# Designing a minibinder for an efflux RND transporter permease subunit

The target is an efflux RND transporter permease subunit from Gammaproteobacteria.

Target sequence, possibly a single domain: YQTIAQPTVTIDATYPGASAETVENTVTQIIEQQMNGLDGLRYISSNSAGNGQASIQLNFELGVDPDIAQVLVQNKLQSATALLPEDVQRQGVTVY

Starting binder: DYQHNYPSATELKRMSAEVLGYDVPDDEIAELAAVFRAISDPNRQPTDREIRRQIREFFRRLQ

Co-folded model of the target and the binder:
């Protein structure tokens, strides 16, 4: 058994009451900058929405261990979280 | 909504070396990645041809 899809790690965050532009500038862009350059990372997809939601999808090379990809993302996210607005930190940032 | 779909800095560093013939410093790769993010089409990944064209254009303007 083996999935033939590329490993994907998704980061979700919420900035309550923020506009899409605020989410983009203070949440999404910050997370992307911290994740950019991870080993095996091929493409980054993101969405910053007017309901305060940020979603960042990290697409890794085929052959990267999905568990390793998730660990790399989680480790880098720990340092990135401190850069985010307090309201975002209080809501929590989810990796899956 | 603000949506983006762009190649990572890791991918861009590899492709830039192929196009330019030298290893591009990480800070220049970061600037290039920001350009791709700004111009990205959220509904599709750019082709290798499109990426190579943008790499040449970006570094031509710096010269």
């Amino acid at each position: 058994y083996q999935t033939i899809a590329q490993p994907t790690v998704t980061i979700d965050a919420t900035y309550p009451g923020a506009s899409a532009e605020t989410v983009e500038n203070t949440v999404t862009q910050i997370i992307e900058q911290q994740m950019n350059g991870l080993d095996g990372l091929r493409y980054i997809s993101s969405n910053s929405a007017g309901n305060g939601q940020a979603s960042i999808q990290l697409n890794f090379e085929l052959g990267v261990d999905p568990d390793i990809a998730q660990v790399l993302v989680q480790n880098k996210l720990q340092s990135a979280t401190a850069l985010l607005p307090e309201d975002v930190q209080r809501q929590g940032v989810t990796v899956y | 909504d603000y949506q983006h779909n762009y190649p990572s800095a890791t991918e861009l560093k590899r492709m830039s070396a192929e196009v330019l013939g030298y290893d591009v410093p990480d800070d220049e790769i970061a600037e290039l990645a920001a350009v791709f993010r700004a111009i990205s089409d959220p509904n599709r990944q750019p082709t290798d041809r499109e990426i190579r064209r943008q790499i040449r254009e970006f570094f031509r303007r710096l010269q």

All structures and binding effects here are predicted by computation, and none is measured.

## The binder's strand and its surroundings

Binder N5, in the strand, only grazes target I44 and S45. Which binds more tightly, the N5Y variant or the parent sequence (the best design so far)?

Prediction: Neither; they look equivalent, and the parent sequence stays. The tyrosine rests against target Y43 and S45, apparently to little benefit.

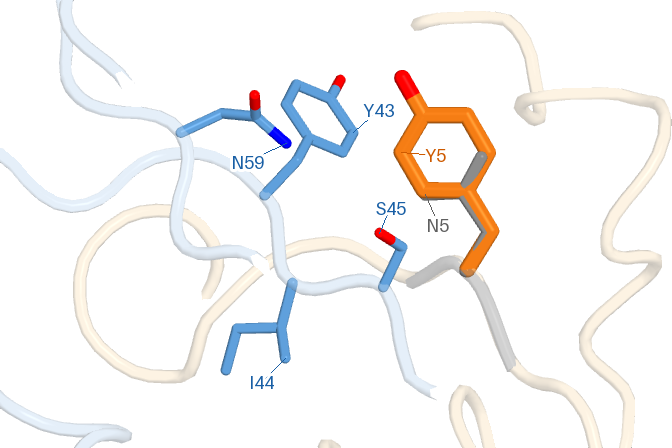
N5Y beside target Y43, I44 and S45, with the old side chain gray, the new one orange and target residues blue. Each close-up shows one of several predicted models, with close polar atoms joined by dashes; a bond that most other predictions lack is treated as absent in the text.

Binder T10, in helix 1, hydrogen-bonds to the backbone of target G37 and L38. Does T10Y, together with N5Y, favour binding or disfavour it?

Prediction: Neither, it seems, and the pair is dropped. Binder Y10 lies against target D39 and G40 and makes a backbone hydrogen bond with N36. Binder Y5 again meets target Y43 and S45, while binder S8 stops packing against target R42. Gains and losses may cancel.

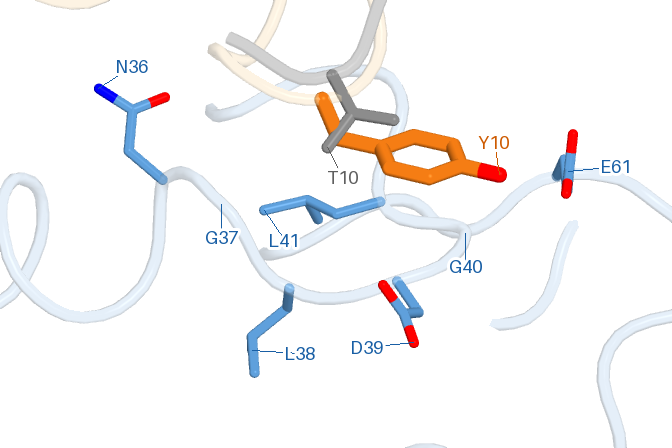
T10Y beside target N36, D39 and G40.

Binder P46, in a loop, leans on target Y43. Does the P46I variant gain or lose affinity?

Prediction: Affinity is conserved, and proline stays. Isoleucine makes no lasting target contact, which suggests that the proline's contact matters little.

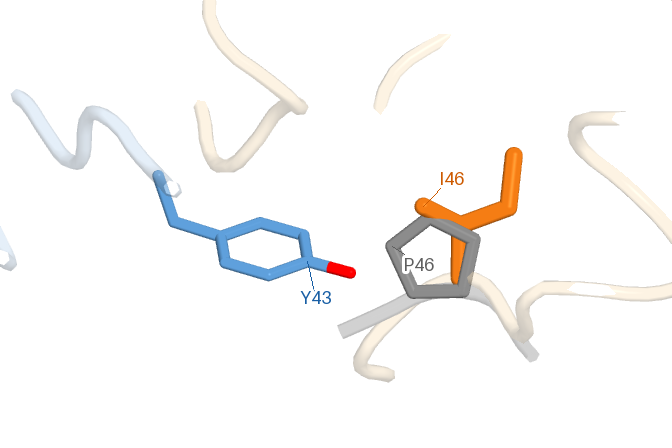
P46I beside target Y43.

Binder Y6, in the strand, hydrogen-bonds to target E32, packs against E32 and I44, and pairs with the I44 backbone. Binder loop residue Q45 touches target Y43. True or false: Y6F with Q45H weakens binding?

Prediction: False; binding barely shifts, and neither mutation is kept. Both positions hold their packing and the backbone pairing survives, so the hydroxyl's bond to target E32 seems dispensable.

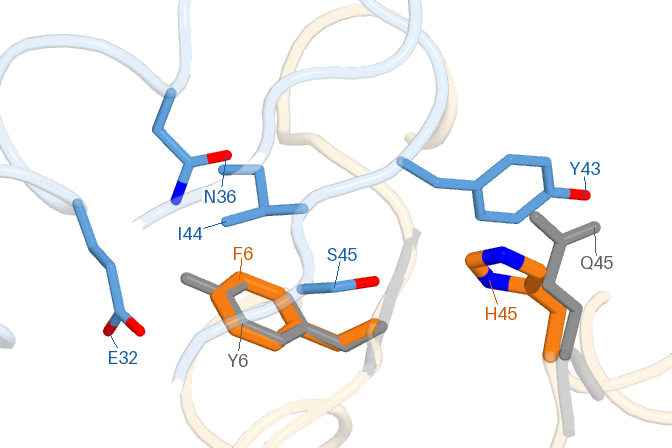
Y6F and Q45H with target E32, Y43 and I44.

Binder S8, just before helix 1, nestles against target L41 and R42 and hydrogen-bonds to their backbone. Binder A9 touches target N36 and bonds to it through its own backbone. Which binds more tightly, the variant with S8F and A9N or the parent sequence?

Prediction: The parent sequence, by far. The discarded variant has no reliable bound arrangement. Phenylalanine may be too large to sit so near the target backbone, though A9N could also be responsible.

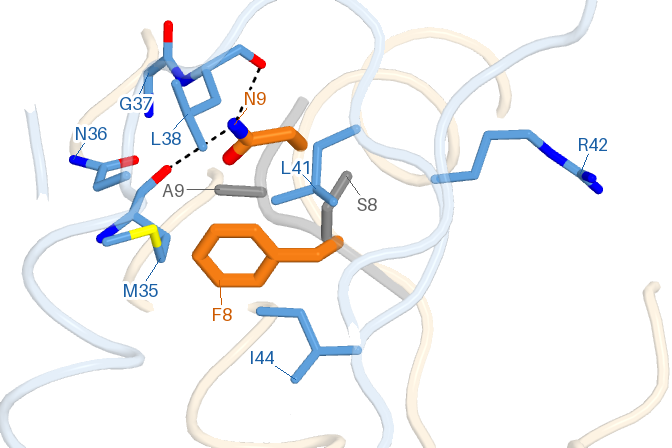
S8F and A9N with target N36, L41 and R42.

In the binder's strand, Y2 covers target A20, E21 and E24, and H4 hydrogen-bonds to target E24. Binder A9 sits against target N36. Do Y2W, H4R and A9Y together favour binding or disfavour it?

Prediction: They disfavour it and are dropped. Binder W2 and Y9 keep the earlier contacts, and R4 forms a salt bridge with target E24. These contacts do not explain the loss.

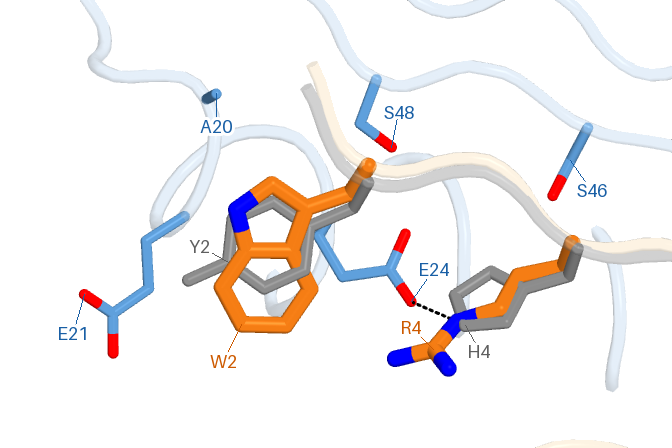
Y2W and H4R with target A20, E21 and E24.

Y6L replaces the binder ring that lies against target E32 and I44. Does this variant gain or lose affinity?

Prediction: It loses affinity, so tyrosine stays. Leucine retains only the backbone bond to target I44. Since phenylalanine preserves the packing and is tolerated, the aromatic ring probably matters more than the hydroxyl.

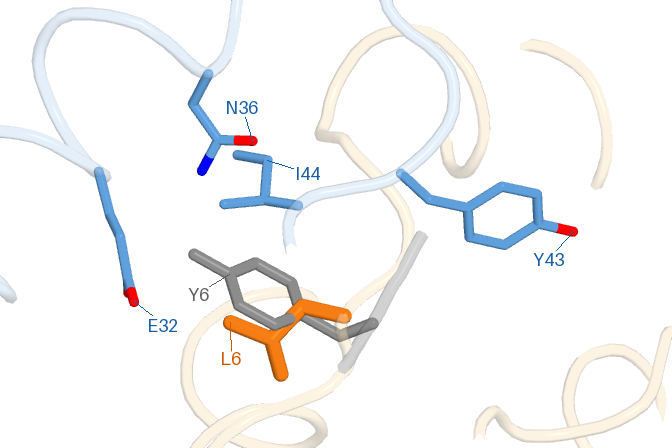
Y6L beside target E32 and I44.

## The helices and the strand together

Binder D48, in helix 3, has no lasting target contact. D48F joins N5Y, near target S45, and T10Y, which replaces the threonine bonded to target G37 and L38. True or false: this combination weakens binding?

Prediction: False; binding hardly moves, and the parent sequence stays. Binder Y5 meets target Y43 and S45, and binder Y10 spreads over target G37 through G40. Target R42 gains packing from binder F48 but loses it from S8. Added aromatic surface is evidently not enough.

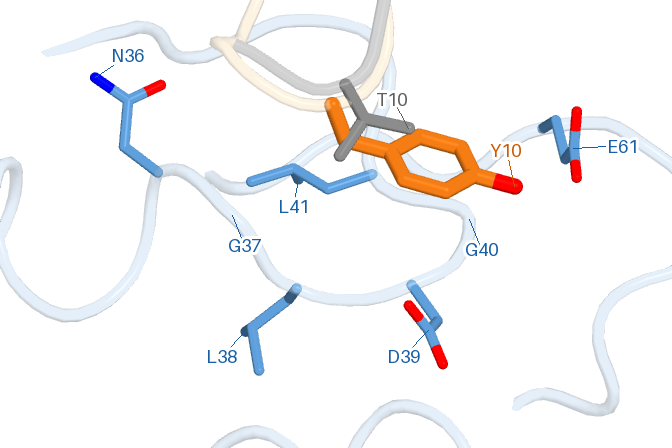
T10Y along target G37, L38, D39 and G40.

Binder R37, in helix 2, forms salt bridges with target E24 and E32 and touches Q29. Which binds more tightly, the R37K variant or the parent sequence?

Prediction: They look equivalent, and arginine stays. Lysine loses the contact with target Q29 but keeps the salt bridges, suggesting that positive charge is what counts.

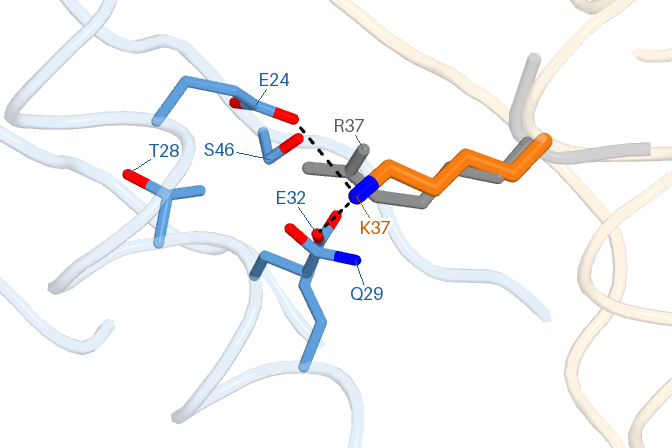
R37K with target E24, Q29 and E32.

Y6M replaces the binder ring against target E32 and I44, and S8Q replaces the serine bonded to target L41 and R42. Does the pair favour binding or disfavour it?

Prediction: It strongly disfavours binding and is rejected. The variant cannot be placed on the target with confidence. Losing the ring and crowding position 8 are both plausible causes, but cannot be separated here.

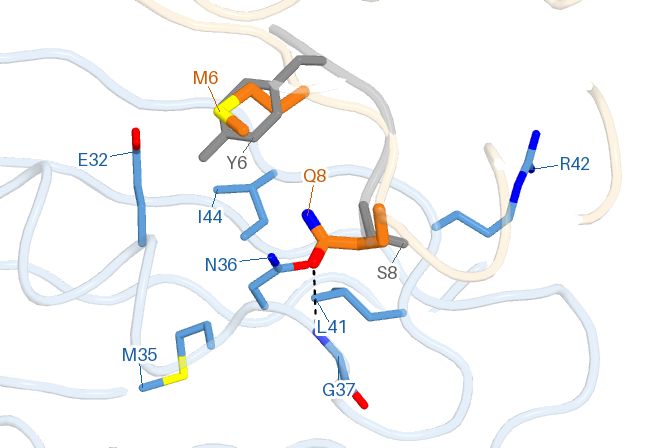
S8Q and Y6M with target E32, L41, R42 and I44.

Y2K removes the binder ring over target A20, E21 and E24, while Y6F removes the hydroxyl bonded to target E32. Does the variant gain or lose affinity?

Prediction: Neither, and the parent sequence stays. Binder K2 loses target A20 but still touches E21 and E24 and pairs with the S48 backbone. Binder F6 keeps its packing, and D1 gains a hydrogen bond to target N47. Lysine may suit the acidic surroundings well enough to replace a ring.

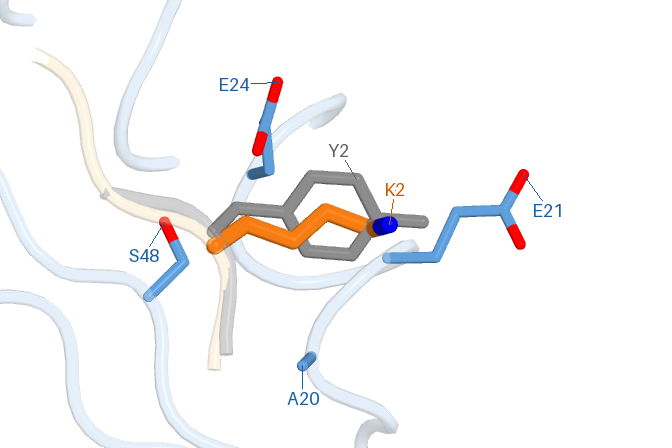
Y2K with target A20, E21, E24 and S48.

R37S puts a short, neutral side chain where the binder bridges to target E24 and E32. True or false: it weakens binding?

Prediction: True, and it is dropped. Serine makes no lasting target contact, supporting the idea that these glutamates need a long, positive partner.

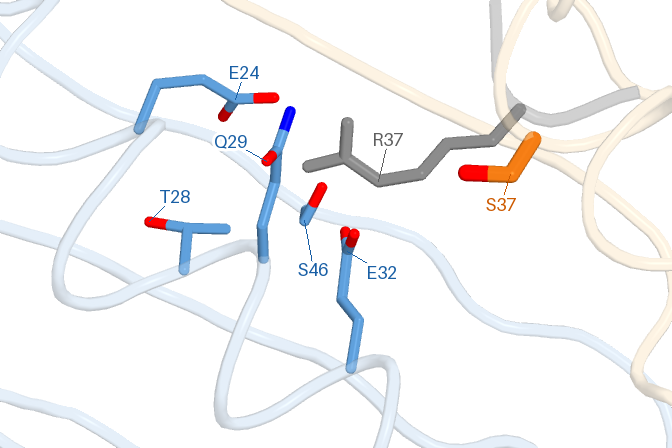
R37S with target E24, Q29 and E32.

Binder Y2 covers target A20, E21 and E24, binder Q3 packs against and hydrogen-bonds to target N47, and binder A33, in helix 2, grazes target N36. Which binds more tightly, the variant with Y2Q, Q3Y and A33E or the parent sequence?

Prediction: The parent sequence, by a wide margin, so it stays. No dependable complex emerges for the variant. The strand mutations may disturb pairing, or the acidic target may repel the new glutamate, but no single mutation can be blamed.

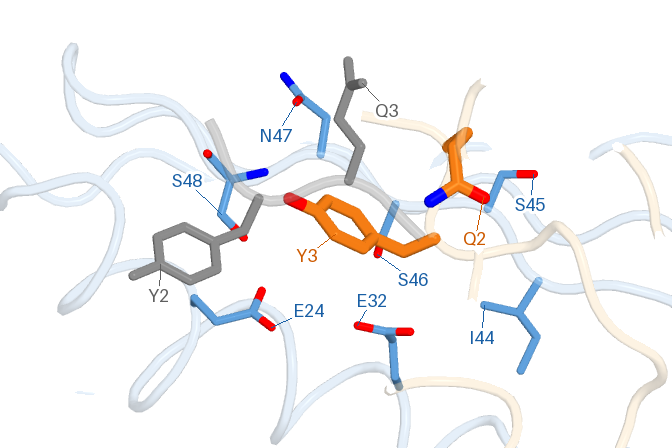
Y2Q and Q3Y, laid onto the earlier design's pose, with target E24, N47 and S48.

## The periphery and the target's L38–R42 stretch

Binder E28, in helix 2, and P42, in a loop, have no lasting target contact, while A33 brushes target N36. Do E28I, A33T and P42G favour binding or disfavour it?

Prediction: They favour it, and this variant becomes the parent sequence. Binder T33 still only brushes target N36, and the other positions gain no steady partner, so contacts do not explain the improvement. An effect on the binder's own fold or charge is possible.

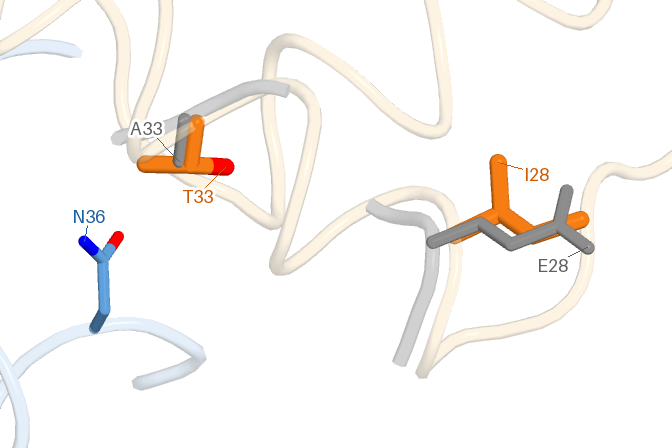
A33T and E28I with target N36.

At the binder's tip, D1 touches target A49, while binder T10 now hydrogen-bonds to the backbone of target L38. Does the variant with D1Q and T10W gain or lose affinity?

Prediction: It gains affinity, and both mutations are carried forward. Binder W10 lies across target L38, D39 and G40, and binder Q1 touches and hydrogen-bonds to target N47. Binder Q3 loses its own bond to that asparagine, and binder N5 stops packing against target S45. Tryptophan may cover the target loop better than the smaller tyrosine, but D1Q could also account for the gain.

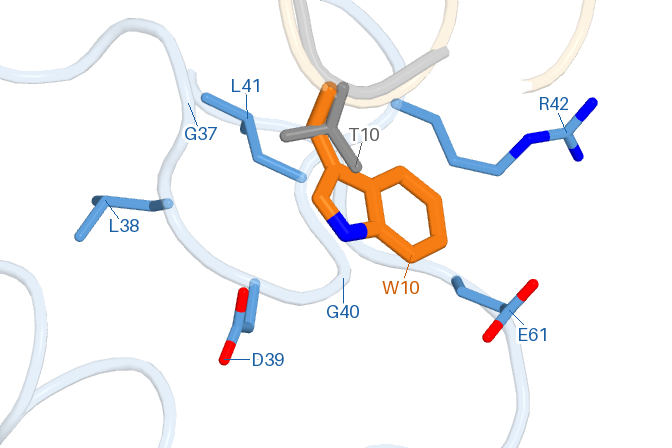
T10W beside target L38, D39 and G40.

Binder E11, in helix 1, packs against target R42 and forms a salt bridge with it, while binder R37 bridges to target E24 and E32. True or false: E11V with R37E weakens binding?

Prediction: True, and both are rejected. Valine keeps the packing without the salt bridge, and binder E37 brings negative charge close to target E24 and E32. Binder N5 gains a hydrogen bond to target S45, and binder S8 loses packing against target I44. The charge reversal probably contributes, given R37S, though E11V may too.

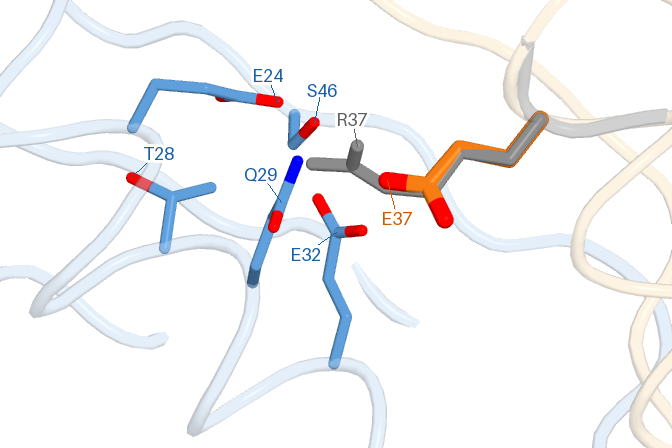
R37E with target E24, Q29 and E32.

Binder S8 now packs against target L41 and I44 and hydrogen-bonds to the backbone of L41 and R42. Which binds more tightly, the S8A variant or the parent sequence?

Prediction: The S8A variant, which is kept. Alanine gives up the hydroxyl's bonds but retains the packing and the backbone pairing with target R42. Binder W10 now also reaches target L41 and R42. A methyl group probably suits this tight, partly hydrophobic spot because it is easier to bury than a hydroxyl.

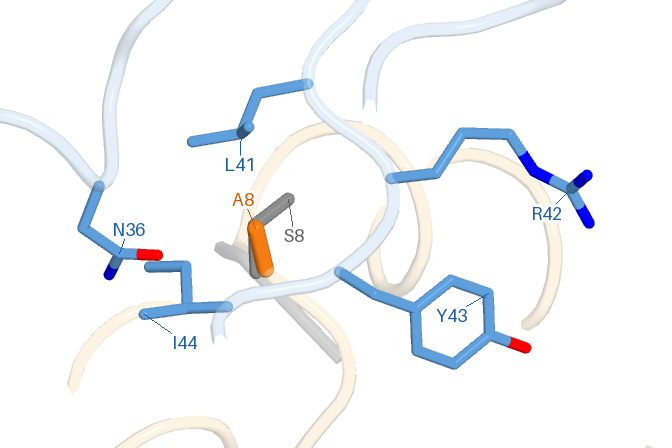
S8A with target L41, R42 and I44.

## The whole interface

The best design overall carries D1Q, S8A, T10W, E28I, A33T and P42G. It is predicted to bind far better than the starting binder, with a confidently modelled interface.

Final binder: QYQHNYPAAWELKRMSAEVLGYDVPDDIIAELTAVFRAISDGNRQPTDREIRRQIREFFRRLQ

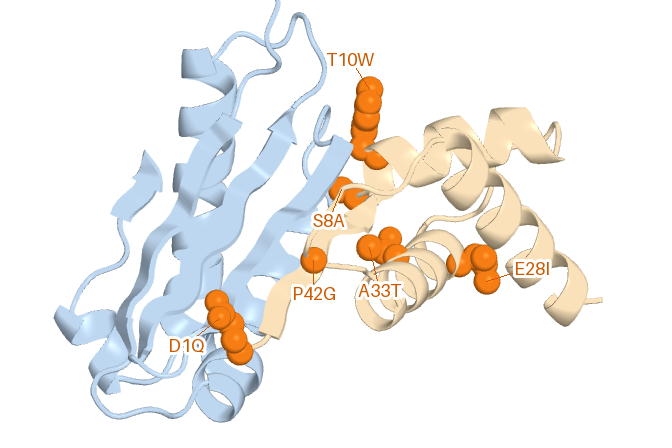
The final complex, with the target pale blue, the binder pale orange and side chains that differ from the start as orange spheres.

What does this target want from a binder?

The predictions favour a strand whose positions 2, 4 and 6 pair with the backbone of target S48, S46 and I44. Binder position 6 does best with an aromatic ring against target E32 and I44, whereas position 2 appears to accept lysine as well as tyrosine. Binder position 8 favours alanine against target L41 and I44, and position 37 needs arginine or lysine for target E24 and E32. Tryptophan at binder position 10 looks useful over the target loop, although its predicted gain comes together with D1Q.

The predictions argue against leucine at binder position 6, serine or glutamate at 37 and, less certainly, large side chains at 8. Extra rings at binder positions 5 and 48 bring no evident benefit.